A minibinder for a bacterial phytanoyl-CoA dioxygenase family protein

The binder covers the edge and one largely hydrophobic face of a β-sheet, together with the flanking loops, on a bacterial protein of the phytanoyl-CoA dioxygenase family. All structures and binding outcomes here are computed, and none is measured.

Target sequence: MIKPGGEESKETNWHQDAPYWPMEQIGALSAWIAVDDVAIENGCVQFIPGSHKYGRLDPVALGTEGASVLKDIEGTDIANNIDPVIIEMEAGGLTFHHGCTFHYASSNRTEKPRRALAIIYIPDYITYNGRWDAGGAEDLELGKPFTGPRHPILATG

Starting binder: LKPLEIEEVVNAARRIAKELGIRPGPERVDDDGPDTEVSLSVFAPLDKAIELAKETAQFVKEKRQ

Computed backbone of the complex, before any changes:
């Protein structure tokens, strides 16, 4: 996810990651590793358990007032019983979430940076959907796996 | 003790992935203000993904201490 310009911390409203990824299928997941202590005050992550079961929905126009993936599920049991899990952790804390899981991060209201490493785990069945704007896309072919000279298979130990 | 840099954590994740035989994927750095988040991607079965994440998280814990 790309934040608008500037250095001011802003909340990231409820969304899924999968709609933004260059992947035709769903099933990828993220590990989120805290590099600093995280708490509500500095932008820890919140999740809605079970929300991945809605599958990949349209991407949310983050930065638009009131934009939220929660509007896509109005009238469902989950929408009627929203109970986010707030994940406060010390540095080195670790969570996993499915790419279709709804999540939210509050703004960092402290004077210190909040740093995290996300590692996205891509199953082998995932194919390229043509939506890649970073380096390394020149070997990718629409509808084909992420293989080739720039993504070698490291099968030997 | 030297402060832990985000680049050190990324390099540790890359090293551990290589040791586990995990195939590298695209990377992104979202360094957009005080809420720095770096993204790596890898092609891995779940058991290796869990091991990579745990070892990388342990690296952070050890450098914190």
């Amino acid at each position: 996810m790309i934040k608008p310009g500037g250095e001011e911390s802003k909340e990231t409203n409820w969304h899924q990651d999968a709609p933004y990824w260059p992947m035709e299928q769903i099933g990828a997941l993220s590990a989120w590793i805290a590099v600093d202590d995280v708490a509500i005050e500095n932008g820890c992550v919140q999740f809605i358990p079970g929300s991945h079961k809605y599958g990949r929905l349209d991407p949310v126009a983050l930065g638009t007032e009131g934009a939220s993936v929660l509007k896509d599920i109005e009238g469902t049991d989950i929408a009627n019983n929203i109970d986010p899990v707030i994940i406060e952790m010390e540095a080195g804390g670790l969570t996993f979430h499915h790419g279709c899981t709804f999540h939210y991060a509050s703004s960092n209201r402290t004077e210190k940076p909040r740093r995290a490493l996300a590692i996205i785990y891509i199953p082998d069945y995932i194919t390229y959907n043509g939506r890649w704007d970073a380096g390394g896309a020149e070997d990718l072919e629409l509808g084909k796996p992420f293989t080739g000279p720039r993504h070698p298979i490291l099968a030997t130990g | 003790l030297k402060p832990l840099e985000i680049e050190e954590v990324v390099n540790a994740a890359r090293r551990i992935a290589k040791e586990l035989g995990i195939r590298p994927g695209p990377e992104r750095v979202d360094d957009d203000g005080p809420d720095t988040e770096v993204s790596l991607s890898v092609f891995a079965p779940l058991d290796k993904a869990i091991e990579l994440a745990k070892e990388t998280a342990q690296f952070v814990k050890e450098k914190r201490q």

Binder Leu40 and Val42 pair through their backbones with the target segment from Ala118 to Ile122, while the binder's second helix lies across target Ile33, Leu94, Phe96, Ile119 and Tyr121. Each variant is made from the running best, initially this design, and replaces it only if predicted to bind better.

The first variant, p.Val9Phe/p.Ala53Leu, enlarges a first-helix residue touching target Val35 and a second-helix residue touching target Leu94 and Phe96. Predicted affinity is far lower. Both keep their partners and Leu53 also reaches target Ala31, but other second-helix contacts disappear, suggesting that the bulk disturbs the fit.

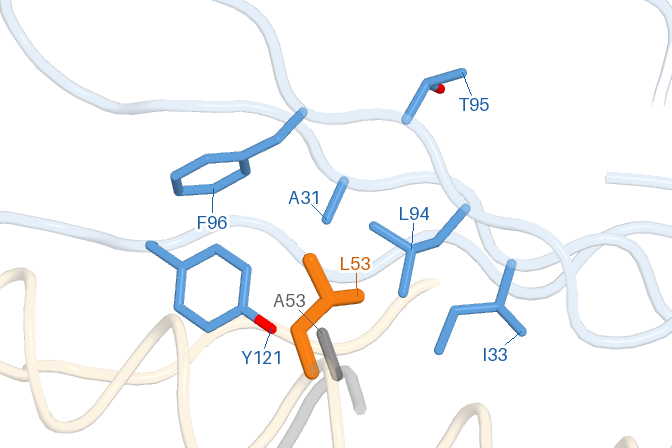
p.Ala53Leu near target Ala31, Leu94 and Phe96, with the old side chain gray, the new one orange and target residues blue. Here and below, any dashes link polar atoms that lie close in one sampled model; the text goes by what most predictions agree on, which may be fewer bonds.

In p.Glu5Asp/p.Lys61Pro, the original glutamate grazes target Arg115 and the lysine rests against target Gly92. The pair is predicted to weaken binding greatly. Asp5 remains peripheral and Pro61 only skims the target. Proline, lacking an amide hydrogen, probably distorts the second helix.

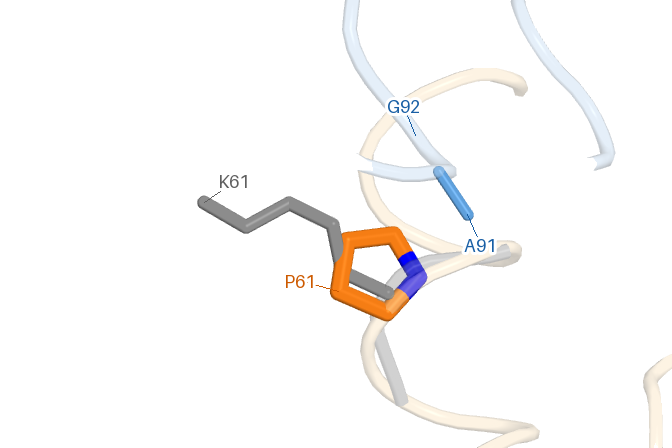
p.Lys61Pro beside target Ala91 and Gly92.

The variant p.Phe43Arg/p.Lys63Glu changes a loop residue lying against target Ile122 and Phe146, and a helix residue with no steady partner. It is predicted to strengthen binding and becomes the running best. Arg43 keeps both contacts and adds a hydrogen bond to the backbone of target Phe146, while Glu63 stays unengaged. Arginine's aliphatic stem and polar tip plausibly suit this site, though neither mutation is tested alone.

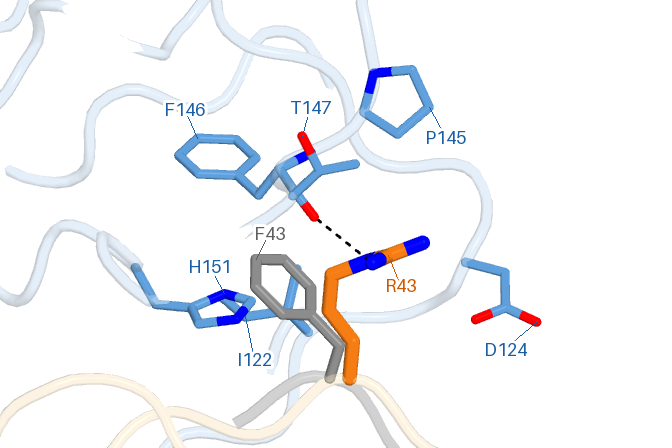
p.Phe43Arg among target Ile122, Asp124 and Phe146.

Next, p.Pro26Lys/p.Leu40Trp replaces a loop proline touching target Arg150 and His151, and the strand leucine touching target Leu117. Predicted affinity is lower. Lys26 sits near the like charge of target Arg150, and Trp40 keeps the backbone pairing but loses the side-chain contact. Either could be responsible.

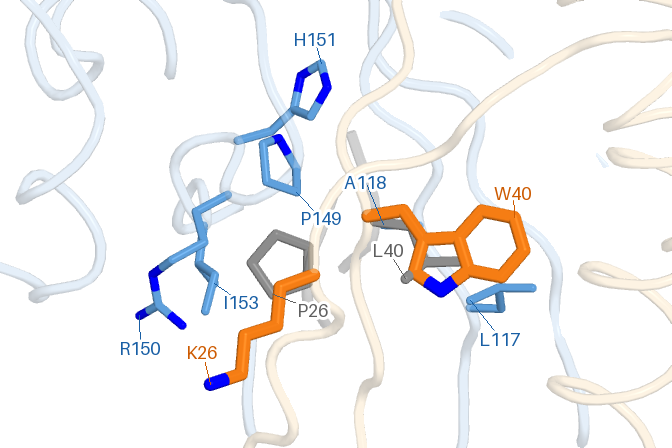
p.Pro26Lys/p.Leu40Trp with target Leu117, Arg150 and His151.

With p.Val9Tyr/p.Arg28Phe, rings replace a valine contacting target Val35 and Leu117, and a loop arginine contacting target Ile153 and Leu154. This is predicted to destabilize the complex. The binder shifts, Tyr9 loses target Leu117, and Phe28 meets target Pro22, Ile120 and Trp132. The new packing apparently fails to repay the displacement.

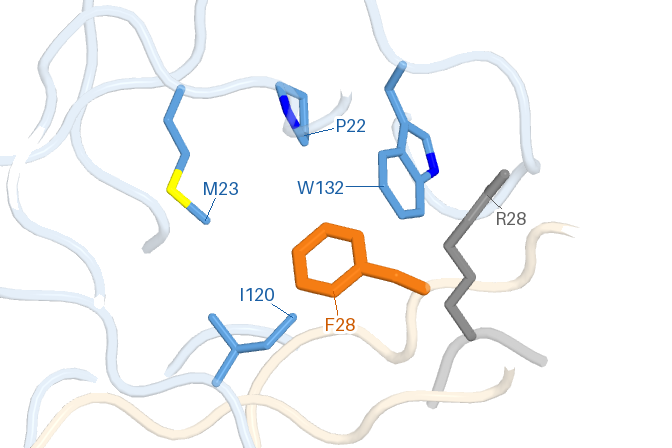
p.Arg28Phe near target Pro22, Ile120 and Trp132, with the old binder overlaid on the new pose.

In p.Leu4Phe/p.Lys61Glu, the original leucine hydrogen-bonds through its backbone to target Arg115, and the lysine touches target Gly92. Predicted affinity is essentially unchanged, so the running best stands. Phe4 keeps the bond and reaches target Val35, while Glu61 makes only glancing contact. The effects may be small or may cancel.

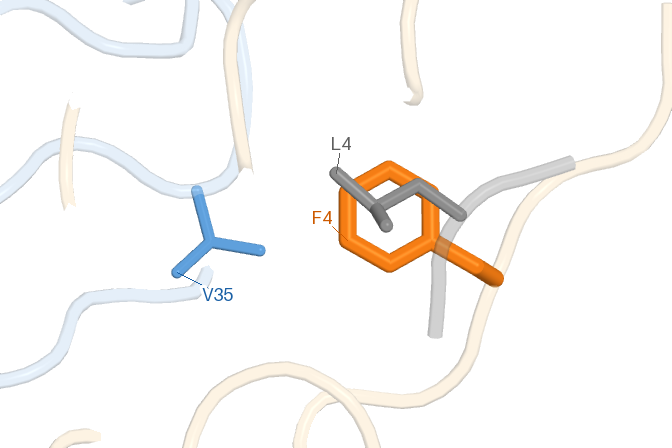
p.Leu4Phe beside target Val35.

The variant p.Pro34Lys/p.Arg43Leu removes a loop proline that touches target Ser9 and pairs with the backbone of target Arg114, plus the arginine bonded to target Phe146. It is predicted to weaken binding. Lys34 loses both interactions, and Leu43 keeps the packing without the hydrogen bond, so lost polar anchors are a likely cause.

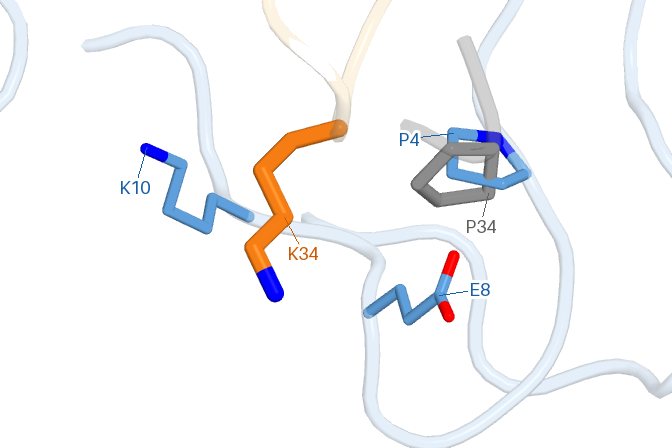
p.Pro34Lys near target Pro4, Glu8 and Lys10, with the old binder overlaid on the new pose.

The same proline changes in p.Pro34Asp/p.Ser41Ile, along with a strand serine touching target Ile122. Predicted affinity is lower. Ile41 adds contact with target Ile120, but Asp34 gives up the proline's interactions and merely brushes target Lys10. Proline's rigidity may help position this loop.

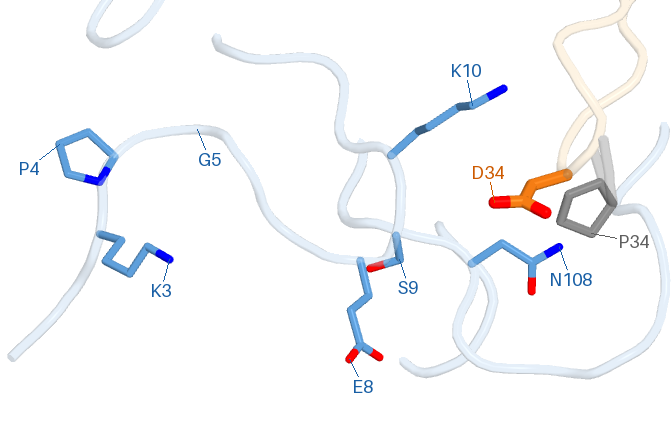
p.Pro34Asp near target Glu8, Ser9 and Lys10.

In p.Asp35Trp/p.Leu40Lys, the outgoing loop aspartate hydrogen-bonds to target Ser9, and the leucine lies against target Leu117. The pair is predicted to destabilize the complex severely. The binder cannot be placed reliably, leaving its contacts unknown, but a charge on the sheet's hydrophobic face is probably costly.

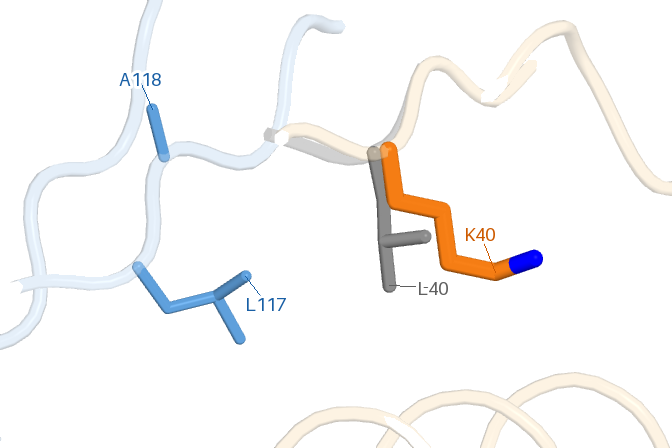
p.Leu40Lys with target Leu117 and Ala118.

The variant p.Val9Ala/p.Lys61Leu alters the valine against target Val35 and Leu117, and the lysine against target Gly92. Predicted affinity is much lower. The binder shifts, and both new side chains scarcely reach the target. Alanine may be too small for the space valine fills.

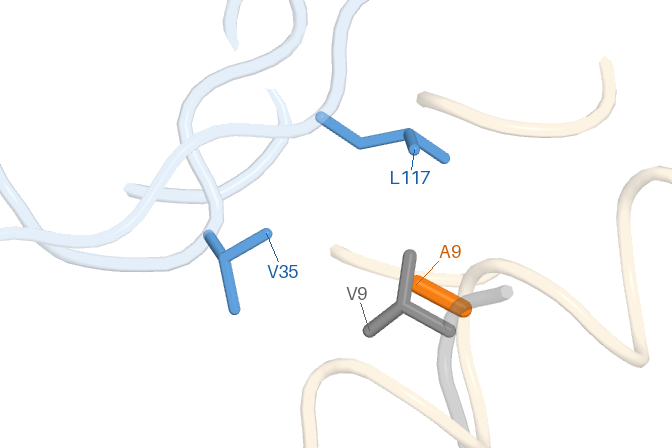
p.Val9Ala with target Val35 and Leu117.

Next, p.Arg23Tyr/p.Ile50Glu changes a loop arginine that grazes target His151 and a second-helix isoleucine resting on target Phe96. It is predicted to weaken binding. Tyr23 stays marginal, while Glu50 still meets the aromatic ring, presumably a poor substitute for water around a carboxylate.

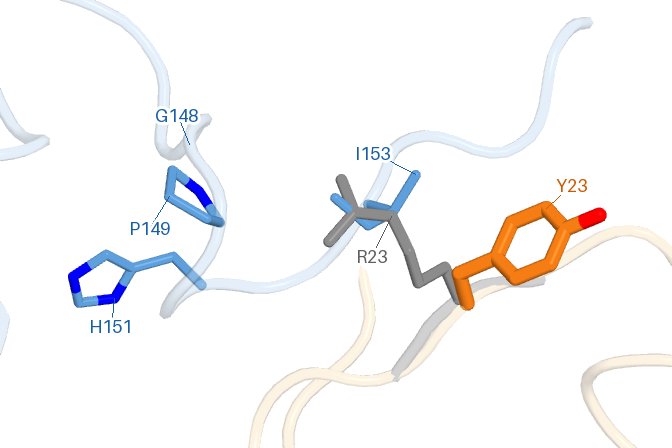
p.Arg23Tyr near target Pro149, His151 and Ile153.

In p.Asp30Glu/p.Val60Pro, the original loop aspartate just reaches target Thr156, and the valine covers target Ala91 and Gly92. Predicted affinity is far lower. No dependable arrangement emerges. A proline within the second helix seems a likelier cause than the conservative loop mutation.

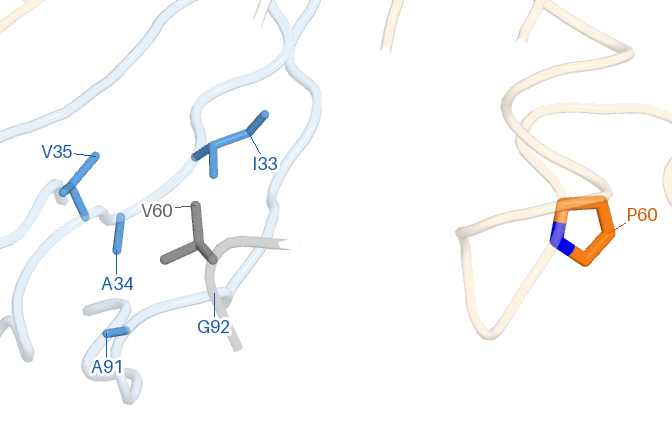
p.Val60Pro near target Val35, Ala91 and Gly92, with the variant overlaid on the earlier pose.

The variant p.Leu40Thr/p.Ala53Gly trims the side chains touching target Leu117 and target Leu94 and Phe96, respectively. It is predicted to weaken binding sharply, and the binder's position becomes uncertain. Both mutations remove nonpolar surface from the central interface, and glycine may also loosen the helix.

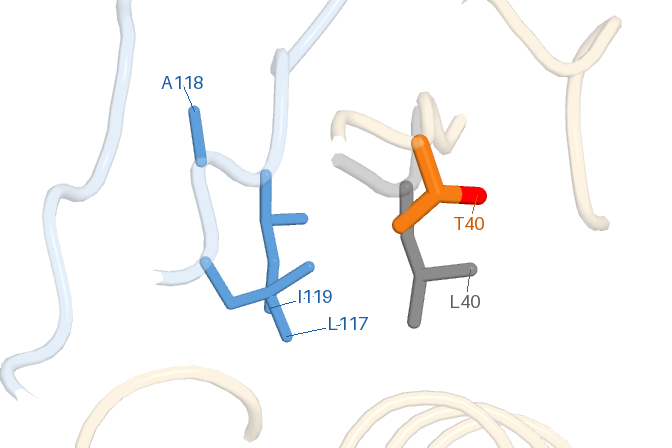
p.Leu40Thr with target Leu117, Ala118 and Ile119.

With p.Arg28Ser/p.Ala57Ser, serines replace the arginine on target Ile153 and Leu154, and a second-helix alanine on target Ile33 and Leu94. Predicted affinity is lower. Ser28 has no lasting partner, and Ser57 bonds to the backbone of target Gly92 but loses target Ile33. The hydrogen bond seemingly cannot offset the lost packing.

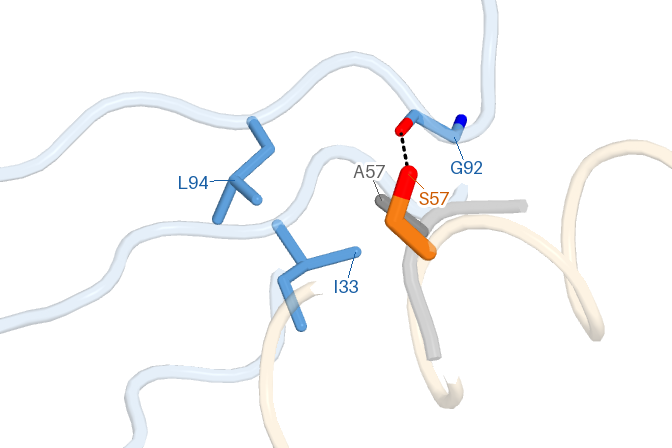
p.Ala57Ser among target Ile33, Gly92 and Leu94.

In p.Gly25Asn/p.Leu40Met, the old loop glycine skims target His151 and the leucine contacts target Leu117. The mutations are predicted to destabilize the complex. Asn25 remains peripheral, while Met40 keeps the strand pairing but trades target Leu117 for Ile119. Binder backbone bonds to target Arg114 also vanish, which may contribute.

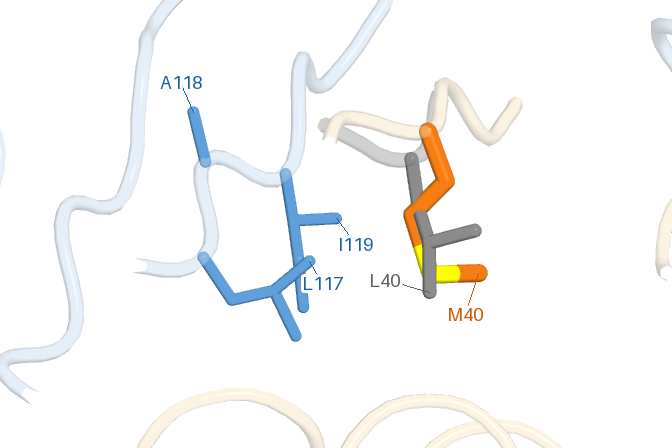
p.Leu40Met with target Leu117, Ala118 and Ile119.

The variant p.Thr56Val/p.Phe59Trp changes a second-helix threonine touching target Ile33 and a nearby phenylalanine with no steady target contact. It is predicted to stabilize the complex and becomes the running best. Val56 touches both target Ile33 and Ile119, while Trp59 stays off the interface. Exchanging a hydroxyl for a methyl plausibly suits this nonpolar patch, although an indirect contribution from the tryptophan cannot be excluded.

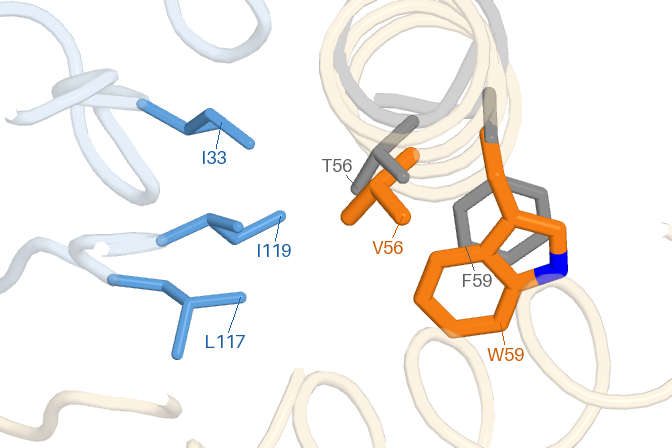
p.Thr56Val/p.Phe59Trp with target Ile33, Leu117 and Ile119.

Next, p.Ser39Asp/p.Lys48Arg replaces a strand serine against target Ala118 and Ile120, and a helix lysine without a target partner. Predicted affinity is much lower. Arg48 stays free, and Asp39 hydrogen-bonds to the backbones of target Met1 and Ala118, but binder Leu40 and Ser41 lose packing. A carboxylate may fit poorly along the paired strands.

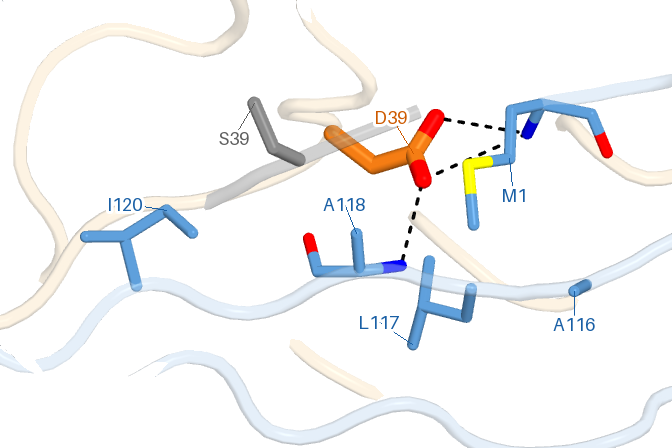
p.Ser39Asp near target Met1, Ala118 and Ile120.

In p.Val9Arg/p.Arg64Ser, the original valine touches target Val35 and Leu117, while the arginine bonds to the backbone of target Val35 and forms a salt bridge with target Asp36. The pair is predicted to weaken binding greatly. No reliable placement is found. Charge at a hydrophobic site and loss of the helix's polar anchor are both plausible causes.

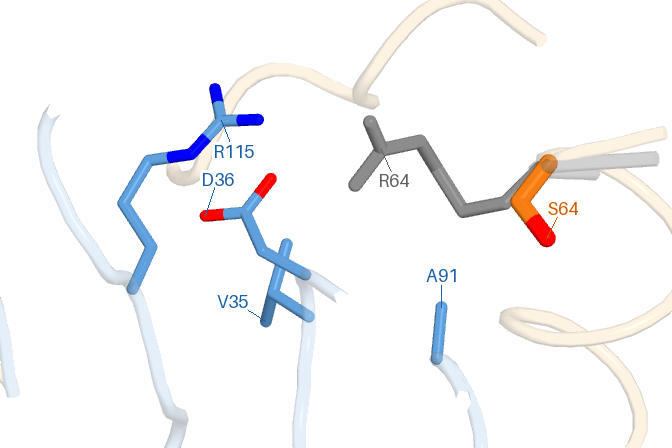
p.Arg64Ser near target Val35, Asp36 and Arg115.

The variant p.Pro26Glu/p.Gly33Leu alters the proline against target Arg150 and His151, and a loop glycine with no steady partner. Predicted affinity is far lower. Glu26 gains a salt bridge to target Arg150, Leu33 stays unengaged, and binder Leu40 loses target Leu117. These contacts hardly explain so large a drop, which may reflect altered loop geometry.

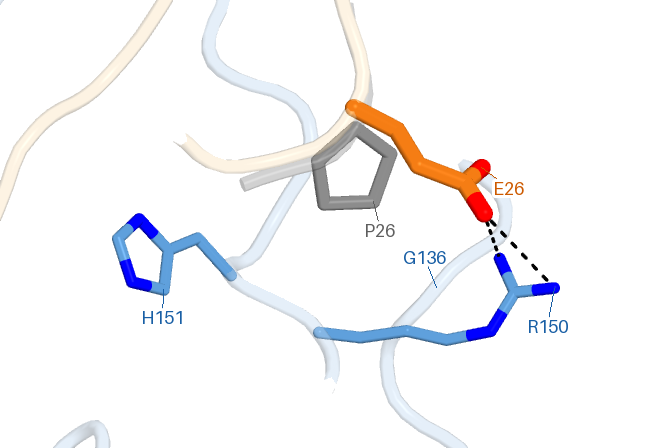
p.Pro26Glu near target Arg150 and His151.

The best design overall carries p.Phe43Arg/p.Thr56Val/p.Phe59Trp/p.Lys63Glu. Its predicted affinity is far higher than the starting binder's, and its interface is modelled with confidence.

Final binder: LKPLEIEEVVNAARRIAKELGIRPGPERVDDDGPDTEVSLSVRAPLDKAIELAKEVAQWVKEERQ

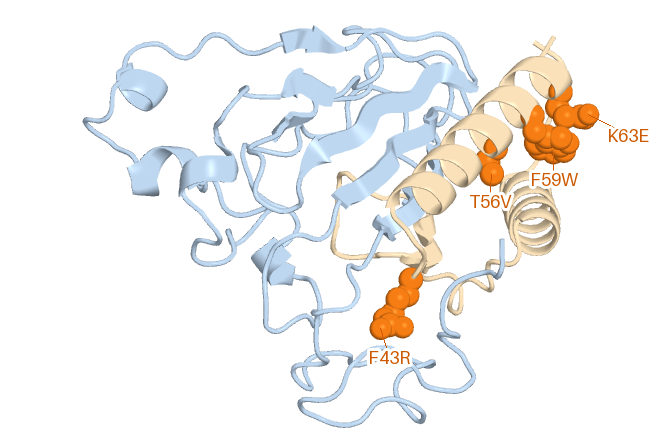
The final complex, with the target pale blue, the binder pale orange and the mutated side chains as orange spheres.

The predictions favor a binder that extends the target's sheet through binder residues 38 to 42, with a small neutral serine at 39 and leucine at 40 against target Leu117. Across the sheet's face they favor closely fitted nonpolar side chains: binder Val9, Ile50, Ala53, Val56, Ala57 and Val60. At the rim they favor binder Arg43 beside target Phe146 and binder Arg64 beside target Asp36, with binder Pro26, Arg28 and Pro34 retained in the loop. Because the mutations come in pairs, each preference is an inference, best supported at binder positions 9 and 40, where every replacement accompanies lower predicted affinity. The predictions argue against charge on the hydrophobic face, proline in the second helix, resizing binder residues 9 and 53, and trading close packing for an extra polar bond.